The target was a WYL domain-containing protein from Aeromonas: MDVLAAICRAIHTKHPVAIRYHSMSSGKSERVIVPFTLIDTGLRWHVRDFDRKSSEFRDFVIMRIEALTLLDEDLKANERPDKDIQWTASLS

The starting antibody Fv, with its heavy (HC) and light (LC) chains each numbered sequentially, was: VH: EVQLQQSGAELVKPGASVKLSCKASGYIDDDDPMHWVKQRPGRGLEWIGRIYPEDGDTKYNEKFKSKATLTVDKPSSTAYMQLSSLTSEDSAVYYCARLKVDDSSSLDYWGQGTTLTVSS VL: QAVVTQESALTTSPGETVTLTCRSSTGAVTTDNHANWVQEKPDHLFTGLIGGTSNRVPGVPARFSGSLIGNKAALTITGAQTEDEAIYFCALKFGAFWVFGGGTKLTVL

Predicted structure:
């Protein structure tokens, strides 16, 4: 399954996603993210999401996502995109 | 065991810049952010910002956004904070502290502090 | 910006139970604020005690516990000892940003 297509599906269906993410230094890590948009930062696609591991809204490089599992879980209030100060400021 | 070793005290003139360092030893996950904190006598602690070593992503307290620049050198496990356009209000002790981001969400290890004196 | 408020000073005695509190100007403190408690001893010696509201940092004595009480974060020292005389800071997370309280001076007599 194309990771990009799976992320798009998770955004549309508003589901958390369990992923394995490649760190350049610490290797692979597992985390749950709540994705809500894709960002083209030039030569790379990123996903903007709430990262449950760090409890922050972050950008992750899609090419570094290896595994993806949609989770059948409800979103918390603090995970919604209207709580992302950085993202909401960019829409103005 | 994780230890954070900060650079030595600095005495600098107003208008200069200074770059403080924080070298981590022991196991540090580069997905655990390094935080920086300012302490002045009688003024408690002020959070300056944090940096993720993995990708260099930074967040700053708005008060410090034009004052501080956080960087990391991953090969040496060393975080840096540059302070620019120094004034007497920048005289303080500065700390680095590691946040363990897992379920604990803990500022568990702190450096010994670097005293900065800006003398007119 | 949020203001985080702590008692300025508390006095206790060895063996007593004492509770320090941490209040947010924005409303009730919840687990989303990831309350932290940090101890400062003389010569700027900082040690993390509690993170994520109630998670004791490994190596911290069991007499230290963190909780939510009412609308505040709380640090409870059960059976205070003379070496617990220190300044205790709380820190609360607001999204990606952190705010420290003013610190509580704990005297153990």
């Amino acid at each position: 399954m194309d990771v990009l297509a799976a992320i798009c599906r998770a955004i549309h269906t508003k589901h958390p996603v369990a992923i394995r993410y490649h760190s350049m230094s610490s290797g692979k890590s597992e985390r749950v993210i709540v994705p809500f948009t894709l960002i083209d930062t030039g030569l790379r696609w990123h996903v903007r999401d709430f990262d449950r591991k760090s409890s922050e809204f972050r950008d992750f490089v899609i090419m570094r996502i290896e595994a993806l599992t949609l989770l059948d879980e409800d979103l918390k209030a603090n995970e919604r995109p209207d709580k992302d100060i950085q993202w909401t400021a960019s829409l103005s | 065991e994780v230890q954070l070793q900060q650079s030595g005290a600095e005495l600098v003139k107003p208008g200069a810049s200074v770059k403080l360092s924080c070298k981590a030893s022991g196991y540090i996950d580069d997905d655990d952010p390094m935080h920086w904190v300012k302490q002045r006598p009688g003024r408690g602690l002020e959070w300056i910002g944090r940096i993720y070593p993995e990708d260099g992503d930074t967040k700053y307290n708005e008060k410090f956004k034009s004052k501080a620049t956080l960087t990391v050198d991953k090969p040496s496990s060393t975080a840096y904070m540059q302070l620019s356009s120094l004034t007497s209000e920048d005289s303080a002790v500065y700390y680095c502290a590691r946040l363990k981001v897992d379920d604990s969400s803990s500022l568990d290890y702190w450096g010994q502090g670097t005293t900065l004196t800006v003398s007119s | 910006q949020a203001v985080v408020t702590q008692e300025s000073a508390l006095t206790t005695s060895p063996g007593e139970t004492v509770t320090l509190t941490c209040r947010s100007s924005t409303g009730a403190v919840t687990t989303d604020n990831h309350a932290n408690w940090v101890q400062e001893k003389p010569d700027h010696l900082f040690t993390g005690l509690i993170g994520g509201t109630s998670n004791r940092v490994p190596g911290v004595p069991a007499r230290f516990s963190g909780s939510l009480i009412g609308n505040k974060a709380a640090l409870t020292i059960t059976g205070a000892q003379t070496e617990d005389e220190a300044i205790y800071f709380c820190a609360l997370k607001f999204g990606a940003f952190w705010v420290f309280g003013g610190g509580t001076k704990l005297t153990v007599l």

All structures, and all gains or losses in binding, were computed rather than measured.

The first step placed aspartate at HC Val101 and leucine at LC Lys93, and predicted binding deteriorated sharply. Val101 had packed against target Lys53 and Ser54, while Lys93 had hydrogen-bonded to the target Ser55 backbone. The variant could not be placed reliably, and the starting design remained the baseline.

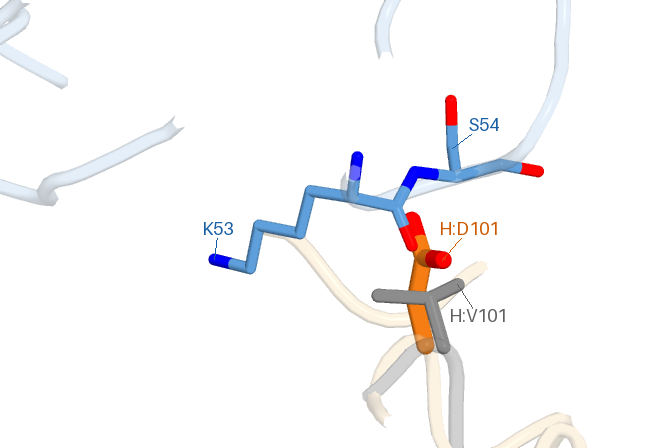
Aspartate in place of HC Val101 is overlaid on the earlier pose (old side chain gray, new orange, target Lys53 and Ser54 blue). Each close-up shows one of several predicted models, with close polar atoms joined by dashes; the discussion ignores those that don't recur across predictions.

Glutamine in place of HC Glu54, tyrosine in place of LC Thr26 and arginine in place of LC Lys93 were together predicted to reduce affinity. Glu54 had hydrogen-bonded to target Ser23 and formed a salt bridge with Arg64, which neutral glutamine cannot do. Thr26 had made no stable contact. An uncertain pose left the cause unresolved.

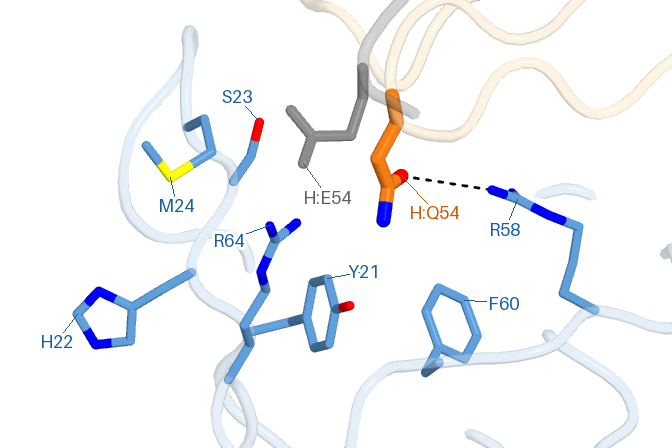
Glutamine replaces HC Glu54 near target Ser23 and Arg64.

When glutamine in place of HC Glu54 was instead combined with isoleucine at HC Ser105 and glutamate at LC Asp32, modelled binding got better. Gln54 kept only its packing on target Ser23, but Ile105 gained packing on target Ser54, and the longer Glu32 hydrogen-bonded to target Asn78. These additions may have outweighed the lost salt bridges from HC positions 54 and 55. All three substitutions entered the baseline.

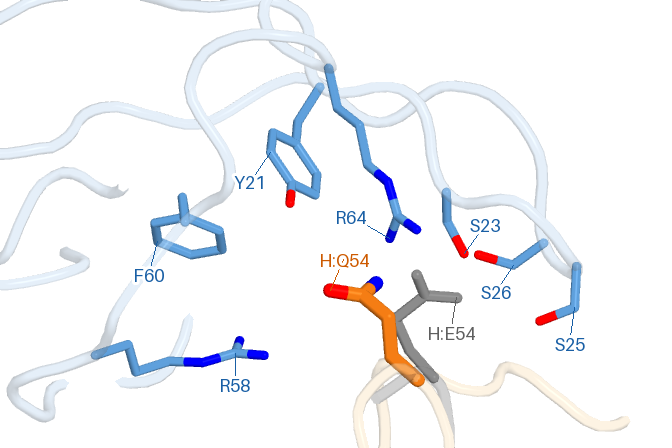
Glutamine replaces HC Glu54 beside target Ser23, Arg58 and Arg64.

Against this baseline, leucine in place of HC Tyr52 with glutamine in place of HC Asp102 was predicted to give a poorer binder. Tyr52 had hydrogen-bonded to target Glu56 and packed against Glu56 and Arg58, whereas leucine merely grazed Arg58. Position 102 remained peripheral, so losing the phenolic side chain was the likelier cause.

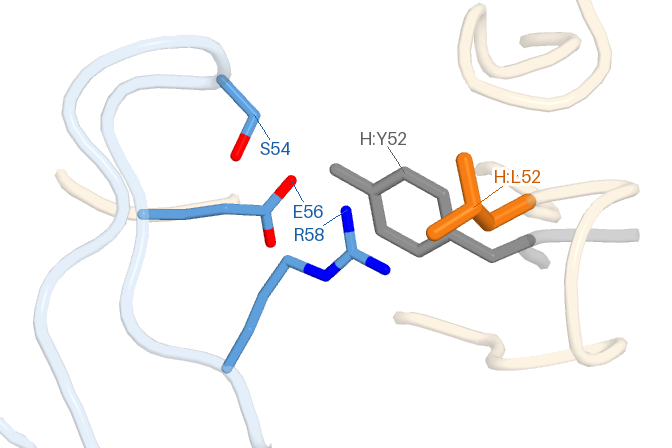
Leucine replaces HC Tyr52 near target Glu56 and Arg58.

The next variant, with aspartate at HC Gln54, threonine at HC Ser104 and arginine at LC Lys93, was computed to destabilize binding. Asp54 formed a salt bridge with target Arg58, Arg93 kept the backbone hydrogen bond, and Thr104 made no lasting contact. However, the pose shifted: HC Ile105 and LC His34 lost target Ser54 and Ser55, respectively, and HC Asp57 approached the like-charged target Asp59. These changes apparently outweighed the gains.

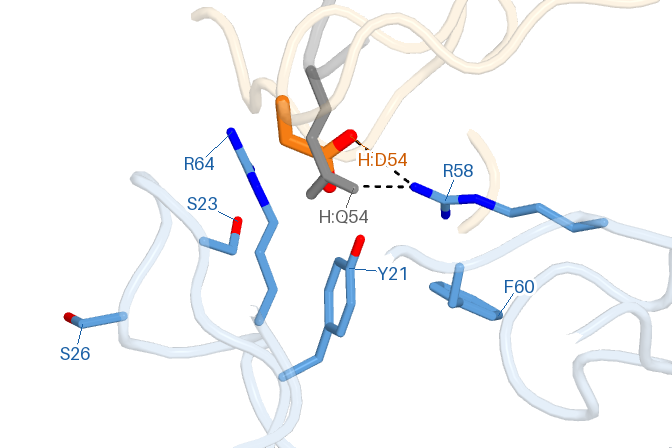
Aspartate replaces HC Gln54 near target Arg58 and Arg64.

With threonine in place of HC Asp30, leucine in place of HC Ile105 and arginine in place of LC Ala96, predicted binding deteriorated greatly. Asp30 had hydrogen-bonded to target Ser23, Ser25 and Ser26, hydroxyl groups that suit a carboxylate. Ala96 had lain against target Glu56, possibly leaving little room for arginine. No dependable pose was available to test either explanation.

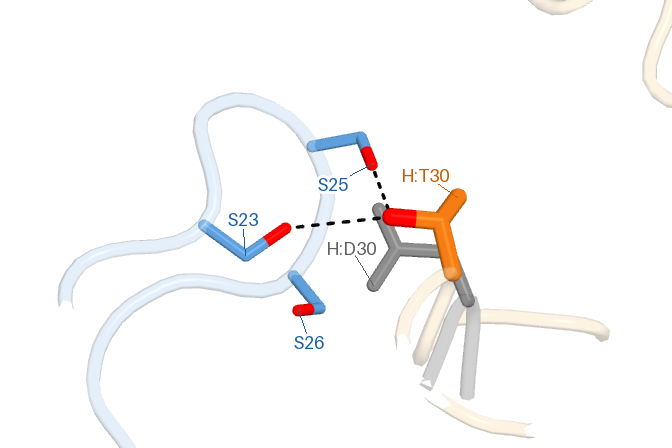
Threonine replaces HC Asp30 beside target Ser23, Ser25 and Ser26.

Tryptophan in place of HC Tyr52 with phenylalanine in place of HC Gln54 was classed as strongly affinity-reducing in the prediction. The binder's position became uncertain. Both substitutions removed polar groups and added bulk, which may have fitted poorly against target Glu56, Arg58 and Ser23.

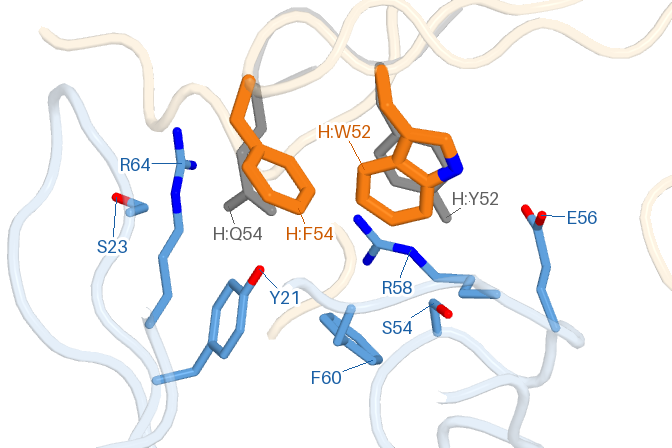
Tryptophan replaces HC Tyr52 and phenylalanine replaces HC Gln54 near target Ser23, Glu56 and Arg58.

For asparagine in place of HC Asp30 with isoleucine in place of HC Tyr52, modelled binding got much worse. The pair removed both the charge facing the target's serines and the hydroxyl facing its Glu56. The complex was not confidently modelled, and the two effects could not be separated.

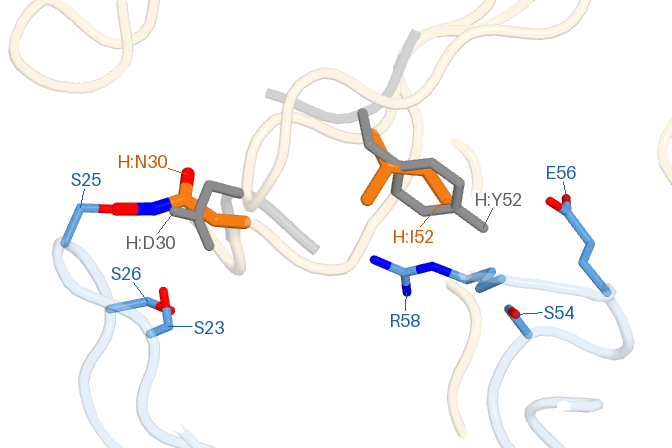
Asparagine replaces HC Asp30 and isoleucine replaces HC Tyr52 near target Ser25, Glu56 and Arg58.

Relative to the baseline, tyrosine in place of HC Asp29 with tryptophan in place of HC Gln54 was predicted to give a far poorer binder. Asp29 had only brushed target Ser26, and Gln54 had rested on Ser23. Large rings may have crowded this polar patch, although no reliable pose emerged.

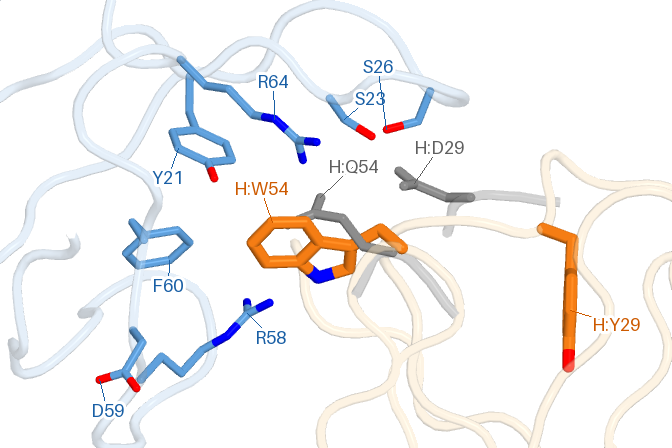
Tyrosine at HC Asp29 and tryptophan at HC Gln54 are overlaid on the earlier pose near target Ser23 and Ser26.

Alanine in place of HC Arg50 with valine in place of LC Lys93 was computed to be strongly destabilizing for binding. Neither new side chain could reproduce the Arg50 salt bridge to target Glu56 or the Lys93 hydrogen bond to the target Ser55 backbone. The binding mode was left undefined.

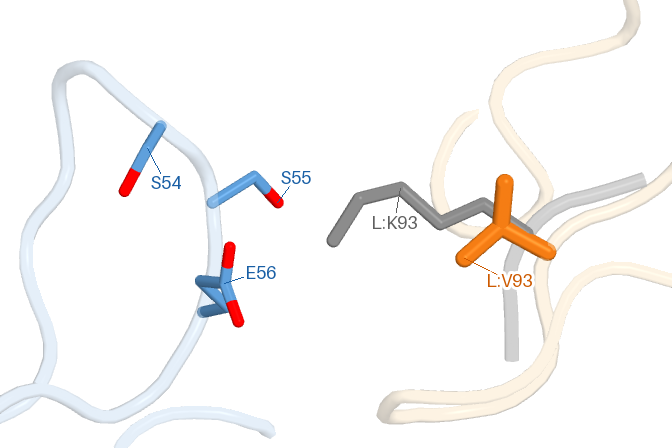
Valine in place of LC Lys93 is overlaid on the earlier pose beside target Ser55 and Glu56.

After phenylalanine was put in place of HC Tyr52 and arginine in place of LC Lys93, predicted binding deteriorated steeply. Phe52 still packed on target Glu56 and Arg58 but lost the hydrogen bond. Arg93 gained a salt bridge to Glu56, while HC Ile105, LC His34 and LC Ala96 lost packing. The missing hydroxyl may have mattered, but these mixed changes did not fully explain the size of the decline.

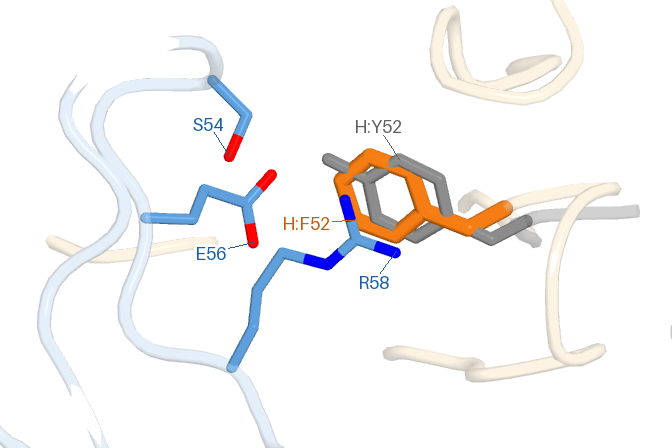
Phenylalanine replaces HC Tyr52 beside target Ser54, Glu56 and Arg58.

Leucine in place of HC Tyr27 with phenylalanine in place of LC Gly95 was predicted to enhance affinity. Position 27 made no persistent contact in either form. Gly95 had scarcely reached the target, whereas Phe95 packed against its Phe50, Phe57, Asn78 and Lys83. Covering this aromatic patch was the probable source of the gain, and both substitutions joined the baseline.

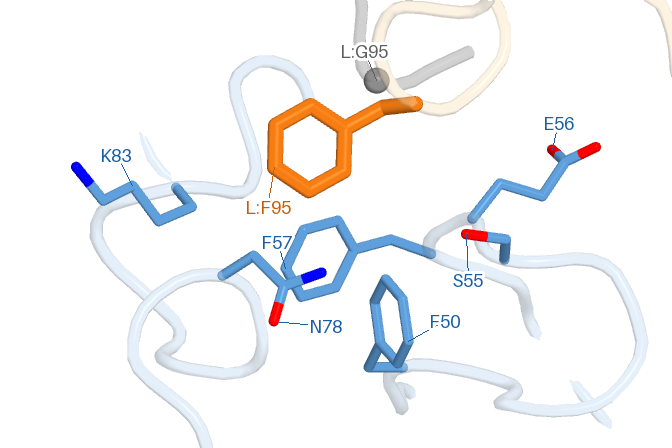
Phenylalanine replaces LC Gly95 near target Phe50, Phe57, Asn78 and Lys83.

With tyrosine in place of HC Arg50 and alanine in place of HC Tyr52, modelled binding got far worse. No trustworthy pose was obtained. Both original residues had bonded to target Glu56, and moving the tyrosine to position 50 apparently did not compensate.

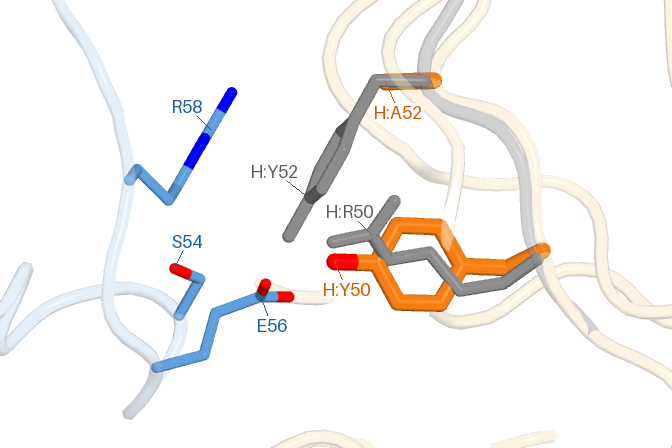
Tyrosine at HC Arg50 and alanine at HC Tyr52 are overlaid on the earlier pose near target Glu56 and Arg58.

Asparagine in place of HC Asp30 with lysine in place of HC Asp31 was predicted to leave a much poorer binder than the baseline. Asp31 had formed salt bridges with target Arg31, Lys53 and Arg58, so lysine would be expected to meet repulsion there. Asn30 also removed the charge facing the target's serines. The variant's placement was uncertain.

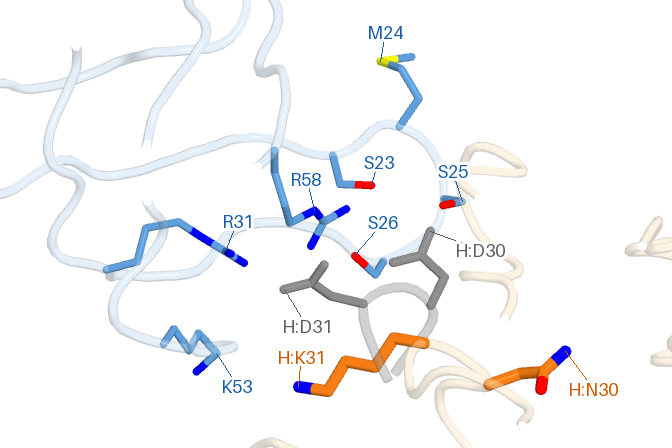
Asparagine replaces HC Asp30 and lysine replaces HC Asp31 near target Ser25, Arg31, Lys53 and Arg58.

The variant with asparagine at HC Asp29 and valine at LC Phe95 was computed to destabilize binding. Asn29 lost the hydrogen bond that Asp29 had by then made to target Ser26. Valine packed on target Glu56 and Phe57 but no longer on Phe50, Asn78 or Lys83, suggesting that it was too short to span the patch.

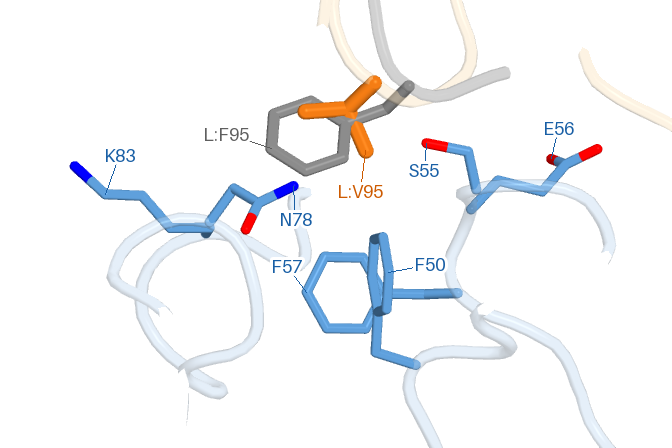
Valine replaces LC Phe95 near target Phe50, Glu56 and Phe57.

With arginine in place of HC Asp55 and methionine in place of LC Phe95, predicted binding improved. Asp55 had made only marginal contact with the like-charged target Asp59. Arginine formed a salt bridge with it and packed on target Ile39 and Thr41, plausibly offsetting the proximity of target Arg48. Met95 retained target Phe50 and Phe57. The pose shifted, and HC Asp29 took over from Asp30 in hydrogen bonding around target Ser23. Both substitutions were kept.

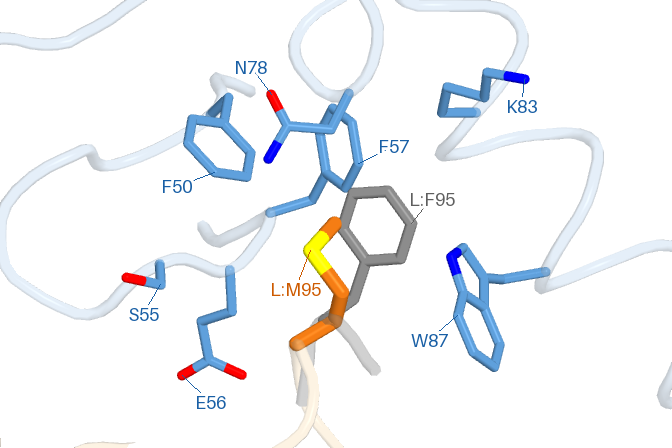
Methionine replaces LC Phe95 beside target Phe50 and Phe57.

This was the best design, predicted to bind far better than the start and with a confidently modelled interface. It carried HC Leu27, Gln54, Arg55 and Ile105, with LC Glu32 and Met95: VH: EVQLQQSGAELVKPGASVKLSCKASGLIDDDDPMHWVKQRPGRGLEWIGRIYPQRGDTKYNEKFKSKATLTVDKPSSTAYMQLSSLTSEDSAVYYCARLKVDDSISLDYWGQGTTLTVSS VL: QAVVTQESALTTSPGETVTLTCRSSTGAVTTENHANWVQEKPDHLFTGLIGGTSNRVPGVPARFSGSLIGNKAALTITGAQTEDEAIYFCALKFMAFWVFGGGTKLTVL

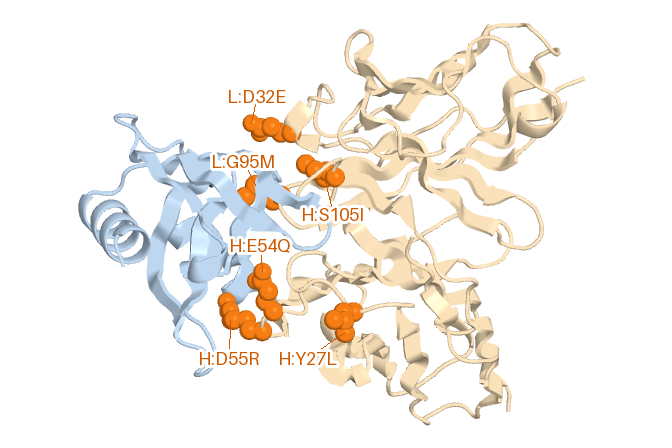
The final complex shows the target in pale blue, the binder in pale orange and the changed side chains as orange spheres.

Although no substitution was tested alone, the predictions favored aspartates at HC 29 to 31, facing the target's Ser23–Ser26 segment and nearby arginines. In the final pose, HC Asp30 paired with target Arg44 and Arg64, Asp31 with Arg58 and Arg64, and Asp102 with Arg31 and Arg58. Around target Ser54 to Glu56, they favored HC Arg50 and Tyr52 with LC His34, Lys93 and a small Ala96. Long nonpolar side chains at LC 95 suited target Phe50 and Phe57, and arginine at HC 55 complemented target Asp59. The predictions disfavored combinations that removed the HC Asp30 or Asp31 charge, placed aromatic rings at HC 54, or replaced HC Arg50, HC Tyr52 or LC Lys93, even conservatively.